The target is a bacterial plasmid stabilization system protein, and the binder is a nanobody. The site combines a strand and its following loop with a neighbouring helical surface. All structures and outcomes here come from computer prediction, so real binding may differ.

Target sequence: MKWEIIYHKDVDDDLKSVGPSAAKRIIHTINKKLTCEPEKFGVPLSHNLKDFQKLRIGDFRLVYQVFQKKVIVFVLAVGPRRDKEIYRSASDRL

Starting nanobody, numbered sequentially rather than by an antibody scheme: QVQLVESGGGLVQPGRSLRLSCAASGYTISKSSSAWYRQAPGKQRELVASIFAVGVTEYADSVKGRFTISRDNGKNTVYLQMNSLKPEDTAVYYCNVNSLAYWGQGTQVTVSS

Backbone model:
């Protein structure tokens, strides 16, 4: 079963900030990895992001949630892997 | 007030082409992602194509190589060029802007002999 990828409205700004070349690679990786087995590739988060997972994509990190019943992957945030601000951004979007 | 007006649907024979347009007002489409979804009778809505604010495009496997999404920021319009149409492409096609926030009314595409 193929999973539908849905992006939070603020992710377009996240992708603009990483630049078009990196954005293309990030989007490609999301489509290759998260459309088939979305829970296999991520690492679970905790606290206010307990229903979300993180995934490393090169120098970047993706925060997303899997809705098993709806067969949907919801991408909440994208940002530089070294920058913990991604978790604050993700939390602000809840 | 955001309005999305789809046009370009119709009845066509297999193998023919159609171009769908989605004219937006009240929202600048280059600011966010745009997409085309479709829903056939008795089936769930499915994503057909999307174009991100950065310009990256994506397609459903069933339409890759046949359909092309594009946008004209000057006309504030999103397009779907549909080539080599098949009966299984028959559906109501919906324009979506800003990650499911804004939707058009839908335009019917029917591919039949």
């Amino acid at each position: 079963m193929k999973w539908e990828i849905i992006y939070h409205k603020d992710v377009d700004d996240d992708l603009k900030s990483v630049g078009p070349s990196a954005a293309k690679r990030i989007i490609h990786t999301i489509n290759k990895k998260l459309t088939c087995e979305p829970e296999k590739f991520g690492v679970p988060l905790s606290h206010n992001l307990k229903d979300f997972q993180k995934l490393r994509i090169g120098d970047f990190r993706l925060v997303y949630q899997v809705f098993q019943k709806k067969v949907i992957v919801f991408v909440l945030a994208v940002g530089p892997r070294r920058d913990k601000e991604i978790y604050r951004s993700a939390s602000d979007r809840l | 007030q955001v309005q999305l007006v789809e046009s370009g649907g119709g009845l066509v024979q297999p193998g023919r082409s159609l171009r769908l347009s989605c004219a937006a007002s009240g929202y600048t489409i280059s600011k966010s992602s745009s997409a085309w979804y479709r829903q056939a009778p008795g089936k769930q809505r499915e994503l057909v194509a999307s174009i991100f604010a950065v310009g990256v495009t994506e397609y459903a496997d069933s339409v890759k190589g046949r359909f092309t999404i594009s946008r004209d920021n000057g006309k504030n319009t999103v397009y779907l060029q549909m080539n080599s149409l098949k009966p299984e492409d028959t559906a109501v096609y919906y324009c979506n802007v800003n990650s499911l926030a804004y939707w058009g009314q839908g335009t019917q595409v029917t591919v039949s002999s």

Initially, the nanobody's Ser33 (CDR1) and Ala53 (CDR2) hydrogen-bond to target Asp12, while CDR2 residues Phe52, Val54, Val56 and Glu58 cover the helical surface. CDR3 meets the strand, and framework residues Arg45 and Asp61 form salt bridges with target Glu4 and Lys2. Each step mutates the parent, the best design so far. Mutated positions always belong to the nanobody.

The first step, Val56 to Thr, ranks far lower. Both side chains rest against target Lys24 and Ile27. Threonine keeps valine's shape but replaces a methyl with a hydroxyl, which probably suits this greasy contact poorly.

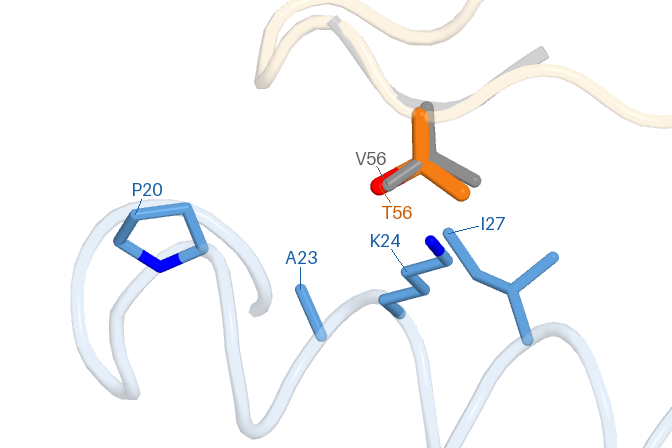
Val56 to Thr near target Lys24 and Ile27, with the old side chain gray, the new one orange and target residues blue. These views use one predicted model apiece and draw its polar contacts as dashes; the text follows the consensus of the predictions, so the two can differ.

Ala53 to Tyr with Asn98 to Tyr is a large predicted loss, and the nanobody can no longer be placed reliably. Ala53 sits against target Asp12 and bonds to it through the backbone, whereas Asn98, in CDR3, only grazes target Lys9. A ring at 53 may crowd Asp12, but either mutation could be responsible.

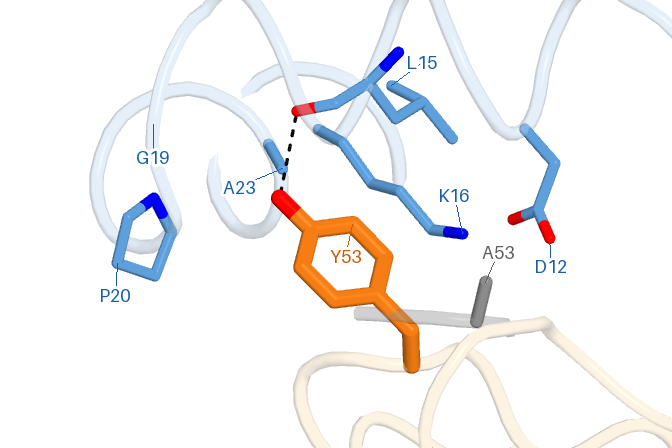
Ala53 to Tyr near target Asp12, Leu15 and Lys16.

Ser32 to Lys plus Val54 to Lys is predicted to be very damaging, leaving the binding geometry uncertain. In the parent, Ser32 of CDR1 skims target Asp12 and Val54 leans on target Lys16. Repulsion between the new Lys54 and Lys16 is one possible cause.

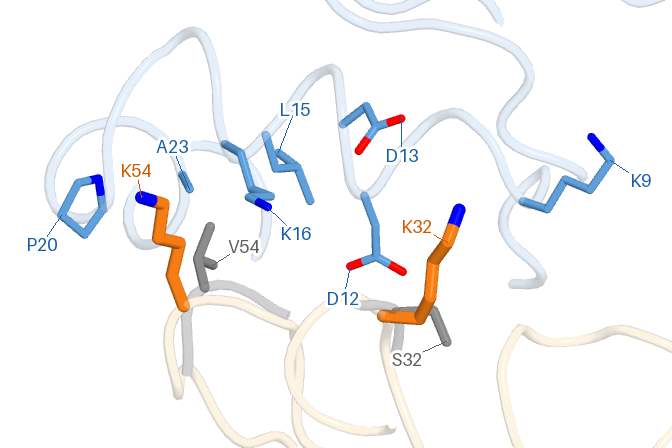
Ser32 to Lys and Val54 to Lys, overlaid on the parent's pose, near target Asp12 and Lys16.

Combining Lys31 to Leu and Val54 to Leu ranks much lower, without a dependable placement. Lys31, in CDR1, has no consistent target contact. Leucine at 54 stays hydrophobic but may be too long for valine's spot against target Lys16, although the pairing leaves that unresolved.

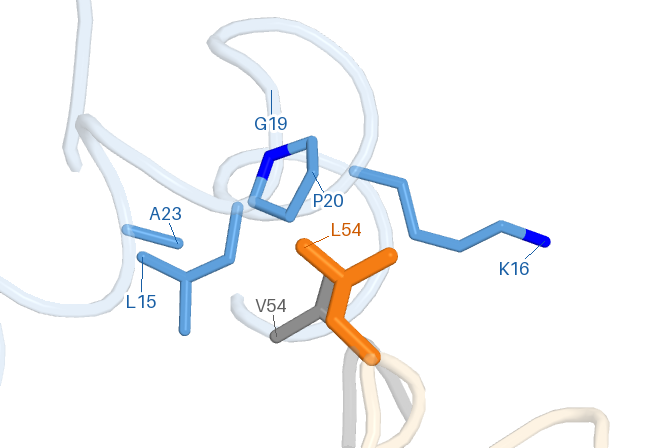
Val54 to Leu, overlaid on the parent's pose, near target Leu15, Lys16 and Pro20.

Ser33 to Asp brings a large predicted loss, and the complex becomes ill-defined. Serine hydrogen-bonds to target Asp12 through both backbone and side chain. Aspartate removes the hydroxyl donor and would set negative charges face to face, a likely explanation.

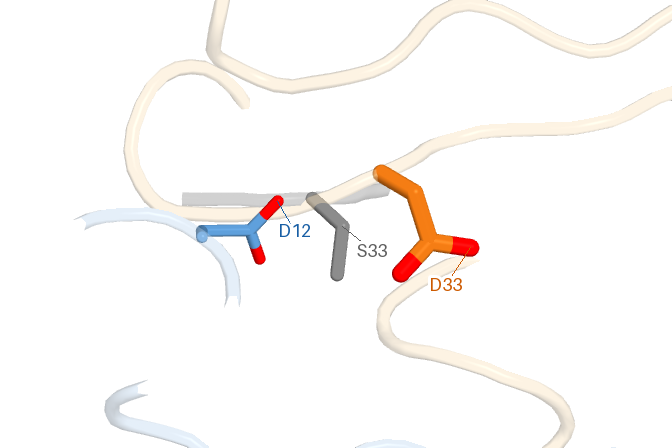
Ser33 to Asp beside target Asp12.

With Ser32 to Val and Val56 to Lys, the design ranks far lower and has no trustworthy orientation. Ser32 has little contact to lose, while Val56 covers target Lys24 and Ile27. A positive charge there seems unsuitable, though Val32 may contribute.

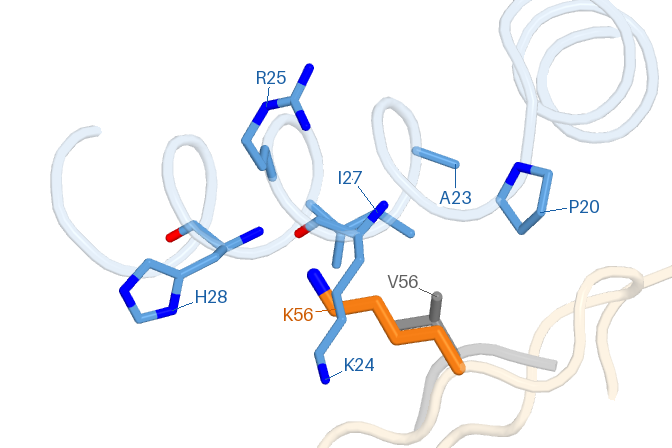
Val56 to Lys, overlaid on the parent's pose, near target Lys24, Ile27 and His28.

Ser34 to Ala with Val56 to Thr is also predicted to be very damaging. Position 34, in CDR1, makes no lasting target contact in either form, and Thr56 still meets target Lys24 and Ile27. Threonine alone fares poorly, and alanine does not rescue it.

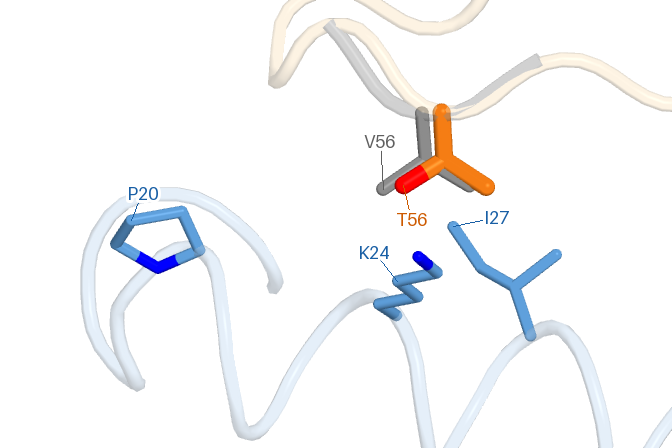
Val56 to Thr among target Pro20, Lys24 and Ile27.

Phe52 to Trp together with Leu100 to Ile ranks much lower, with no reliable binding mode. Phe52 nestles among target Tyr7, Leu15 and Ile27, and CDR3's Leu100 touches target Ile6. Tryptophan may overfill its site, or isoleucine's branching may disturb the loop.

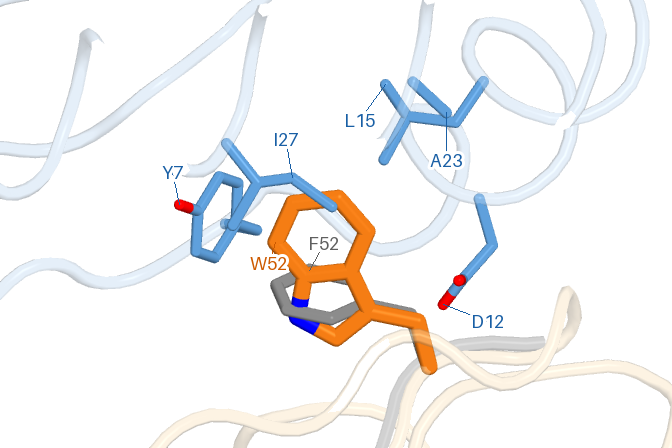
Phe52 to Trp, overlaid on the parent's pose, near target Tyr7, Leu15 and Ile27.

Ser99 to Glu, in CDR3, is a large predicted loss and leaves the placement in doubt. Serine hydrogen-bonds to the backbone of target Tyr7. Glutamate is longer, lacks the hydroxyl and would bring negative charge near target Asp12, any of which might matter.

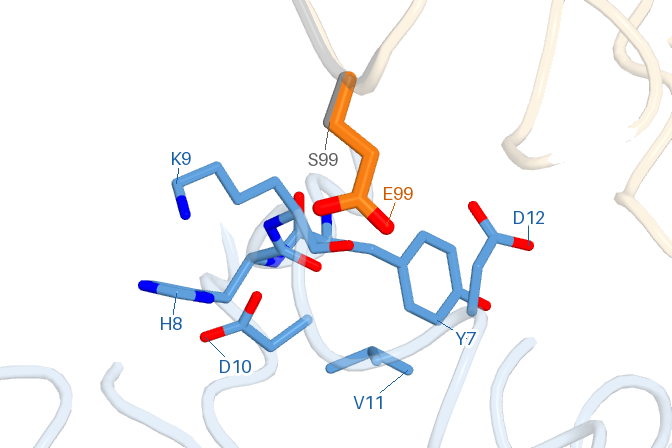
Ser99 to Glu, overlaid on the parent's pose, near target Tyr7, Lys9 and Asp12.

Leu100 to Met is predicted to be tolerated, ranking about level with the parent. Methionine keeps the contact with target Ile6, suggesting that either hydrophobic side chain serves. The parent retains leucine.

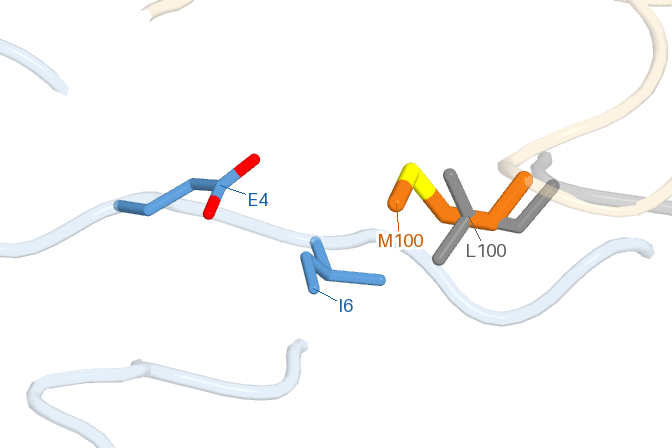
Leu100 to Met beside target Glu4 and Ile6.

Ser99 to Tyr ranks far lower. The ring spreads over target Tyr7, Lys9 and Asp12, and the tyrosine hydrogen-bonds to Asp12. However, the bond to Tyr7's backbone disappears, as does the side-chain bond from nanobody Ser33 to Asp12. The new contacts may displace more useful ones.

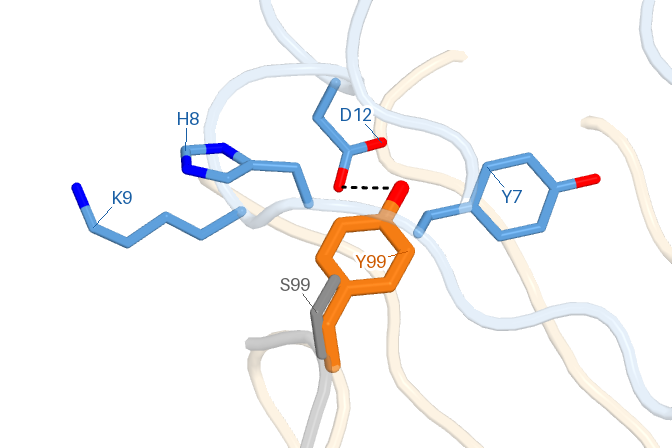
Ser99 to Tyr among target Tyr7, Lys9 and Asp12.

Asn98 to Trp is predicted to be strongly damaging. Where asparagine only brushes target Lys9, tryptophan lies against target Tyr7 and hydrogen-bonds to the backbone of Tyr7 and His8. Nanobody Ser32 gains a bond to target Asp12, while Leu100 leaves target Ile6. These contacts do not readily explain the drop.

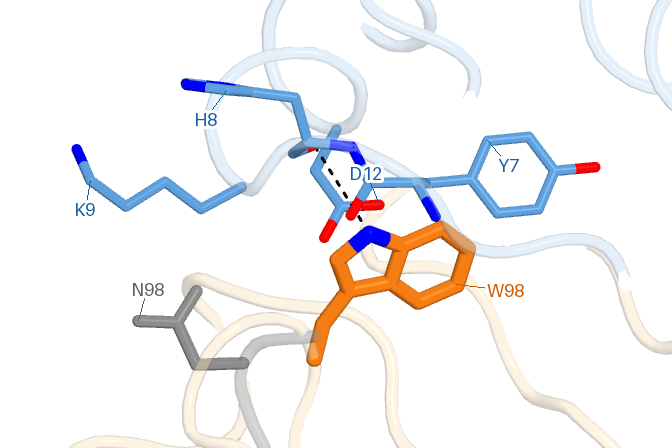
Asn98 to Trp near target Tyr7, His8 and Lys9.

Ser32 to Tyr is a predicted gain and becomes the new parent. Like serine, tyrosine hardly reaches target Asp12, so the benefit appears indirect. Nanobody Asn98 now hydrogen-bonds to the backbone of target Ile5 and Tyr7 and rests against Ile6, while the Asp61 salt bridge and Leu100's contact with Ile6 are lost. The ring may help seat CDR3 along the strand.

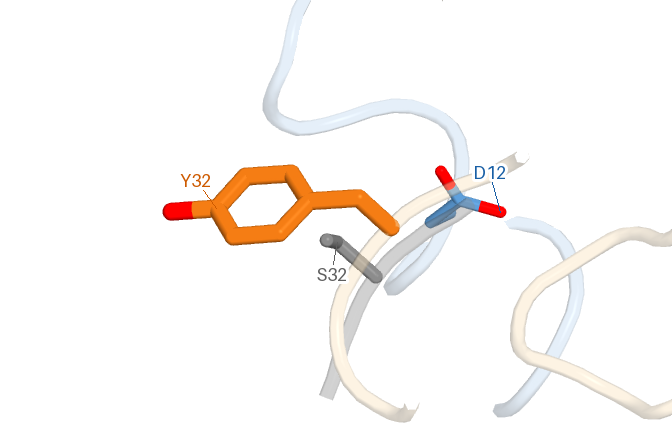
Ser32 to Tyr near target Asp12.

On this parent, Val56 to Thr with Asn98 to Gly ranks far lower. Thr56 keeps target Lys24 and Ile27 but loses Ala23, which valine touches here. Glycine gives up asparagine's hold on the strand. Both changes plausibly hurt, but their shares are unknown.

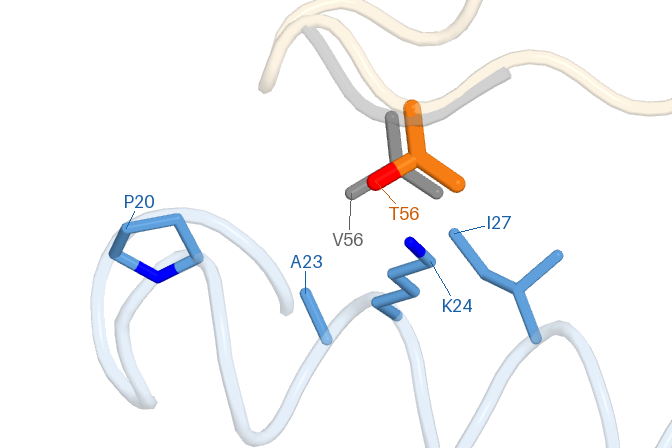
Val56 to Thr near target Ala23, Lys24 and Ile27.

Phe52 to Tyr with Glu58 to His ranks higher, and both are carried forward. Tyr52 preserves the ring's contacts with target Tyr7, Leu15 and Ile27 and adds hydrogen bonds to Tyr7 and Asn31. His58 lies against target Asn31, giving up glutamate's hydrogen bond to it and contact with Ile27. Tyrosine may take over that polar role, but the gain belongs to the pair.

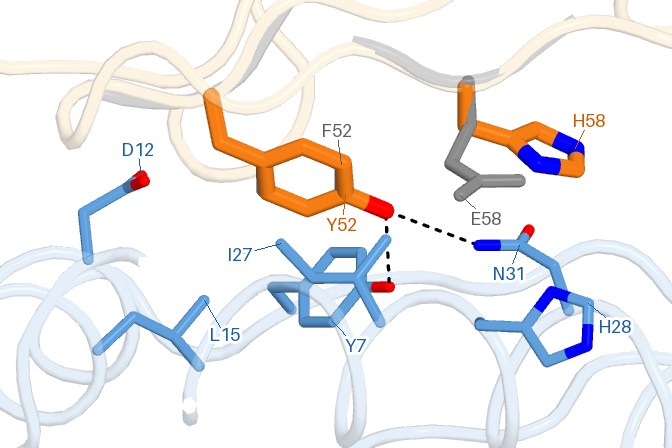
Phe52 to Tyr and Glu58 to His near target Tyr7, Leu15, Ile27 and Asn31.

His58 to Ser with Asn98 to Leu is a predicted loss. Ser58 trades histidine's close contact with target Asn31 for a hydrogen bond. Leu98 touches target Tyr7 but has no amide for bonding to the strand, a plausible cost. Elsewhere, nanobody Val56 reaches target Pro20, and Ala53 loses its backbone bond to target Asp12.

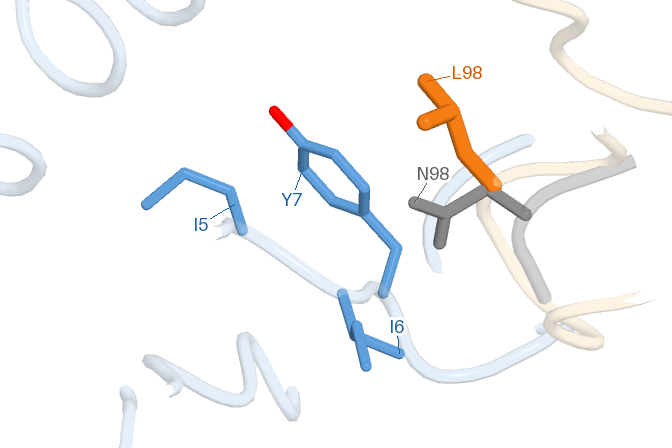
Asn98 to Leu beside target Ile5, Ile6 and Tyr7.

Tyr52 to Arg with Ser99 to Glu ranks much lower, and the nanobody's position becomes uncertain. Arginine would put a charge into the largely hydrophobic site tyrosine fills, while glutamate replaces a serine now touching target Lys9. Glu99 alone is already damaging in the earlier prediction, so arginine's part is unclear.

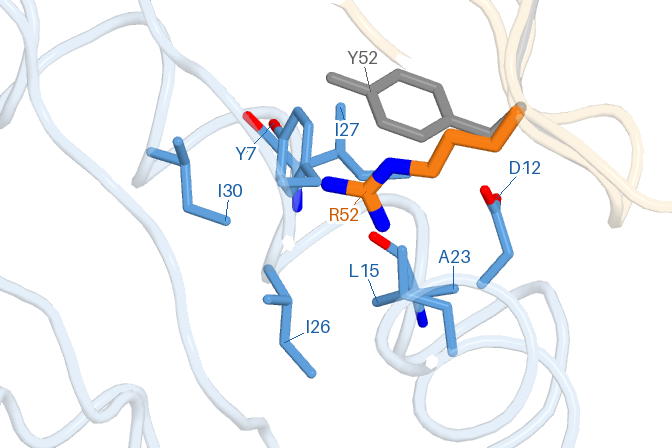
Tyr52 to Arg, overlaid on the parent's pose, near target Tyr7, Leu15 and Ile27.

The best design carries Ser32 to Tyr, Phe52 to Tyr and Glu58 to His. It ranks far above the start, with a confidently predicted interface.

Final sequence: QVQLVESGGGLVQPGRSLRLSCAASGYTISKYSSAWYRQAPGKQRELVASIYAVGVTHYADSVKGRFTISRDNGKNTVYLQMNSLKPEDTAVYYCNVNSLAYWGQGTQVTVSS

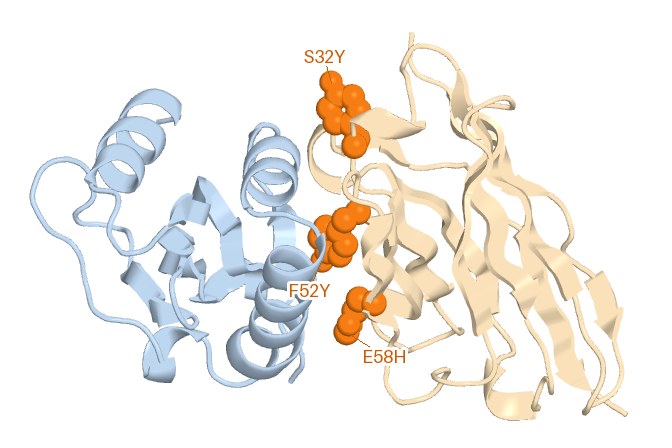
The final complex, with the target pale blue, the nanobody pale orange and side chains that differ from the start as orange spheres.

On this target, the predictions favor an aromatic ring at nanobody position 52 among target Tyr7, Leu15 and Ile27, with Tyr52 and His58 together engaging Asn31. Compact hydrophobic valines at 54 and 56 cover the helical surface, and small Ser33 and Ala53 hold target Asp12. Along the strand, the best design uses Asn98 to bond to the backbone, apparently helped by Tyr32, and keeps Ser99 against target Lys9 and the Arg45 salt bridge to target Glu4. Position 100 accepts leucine or methionine in the starting design.

The predictions argue against aspartate at 33, threonine at 56, tryptophan at 98, and glutamate or tyrosine at 99. Larger or charged residues at 52, 53, 54 and 56 also deserve caution, apart from Tyr52, though they appear only in paired mutations.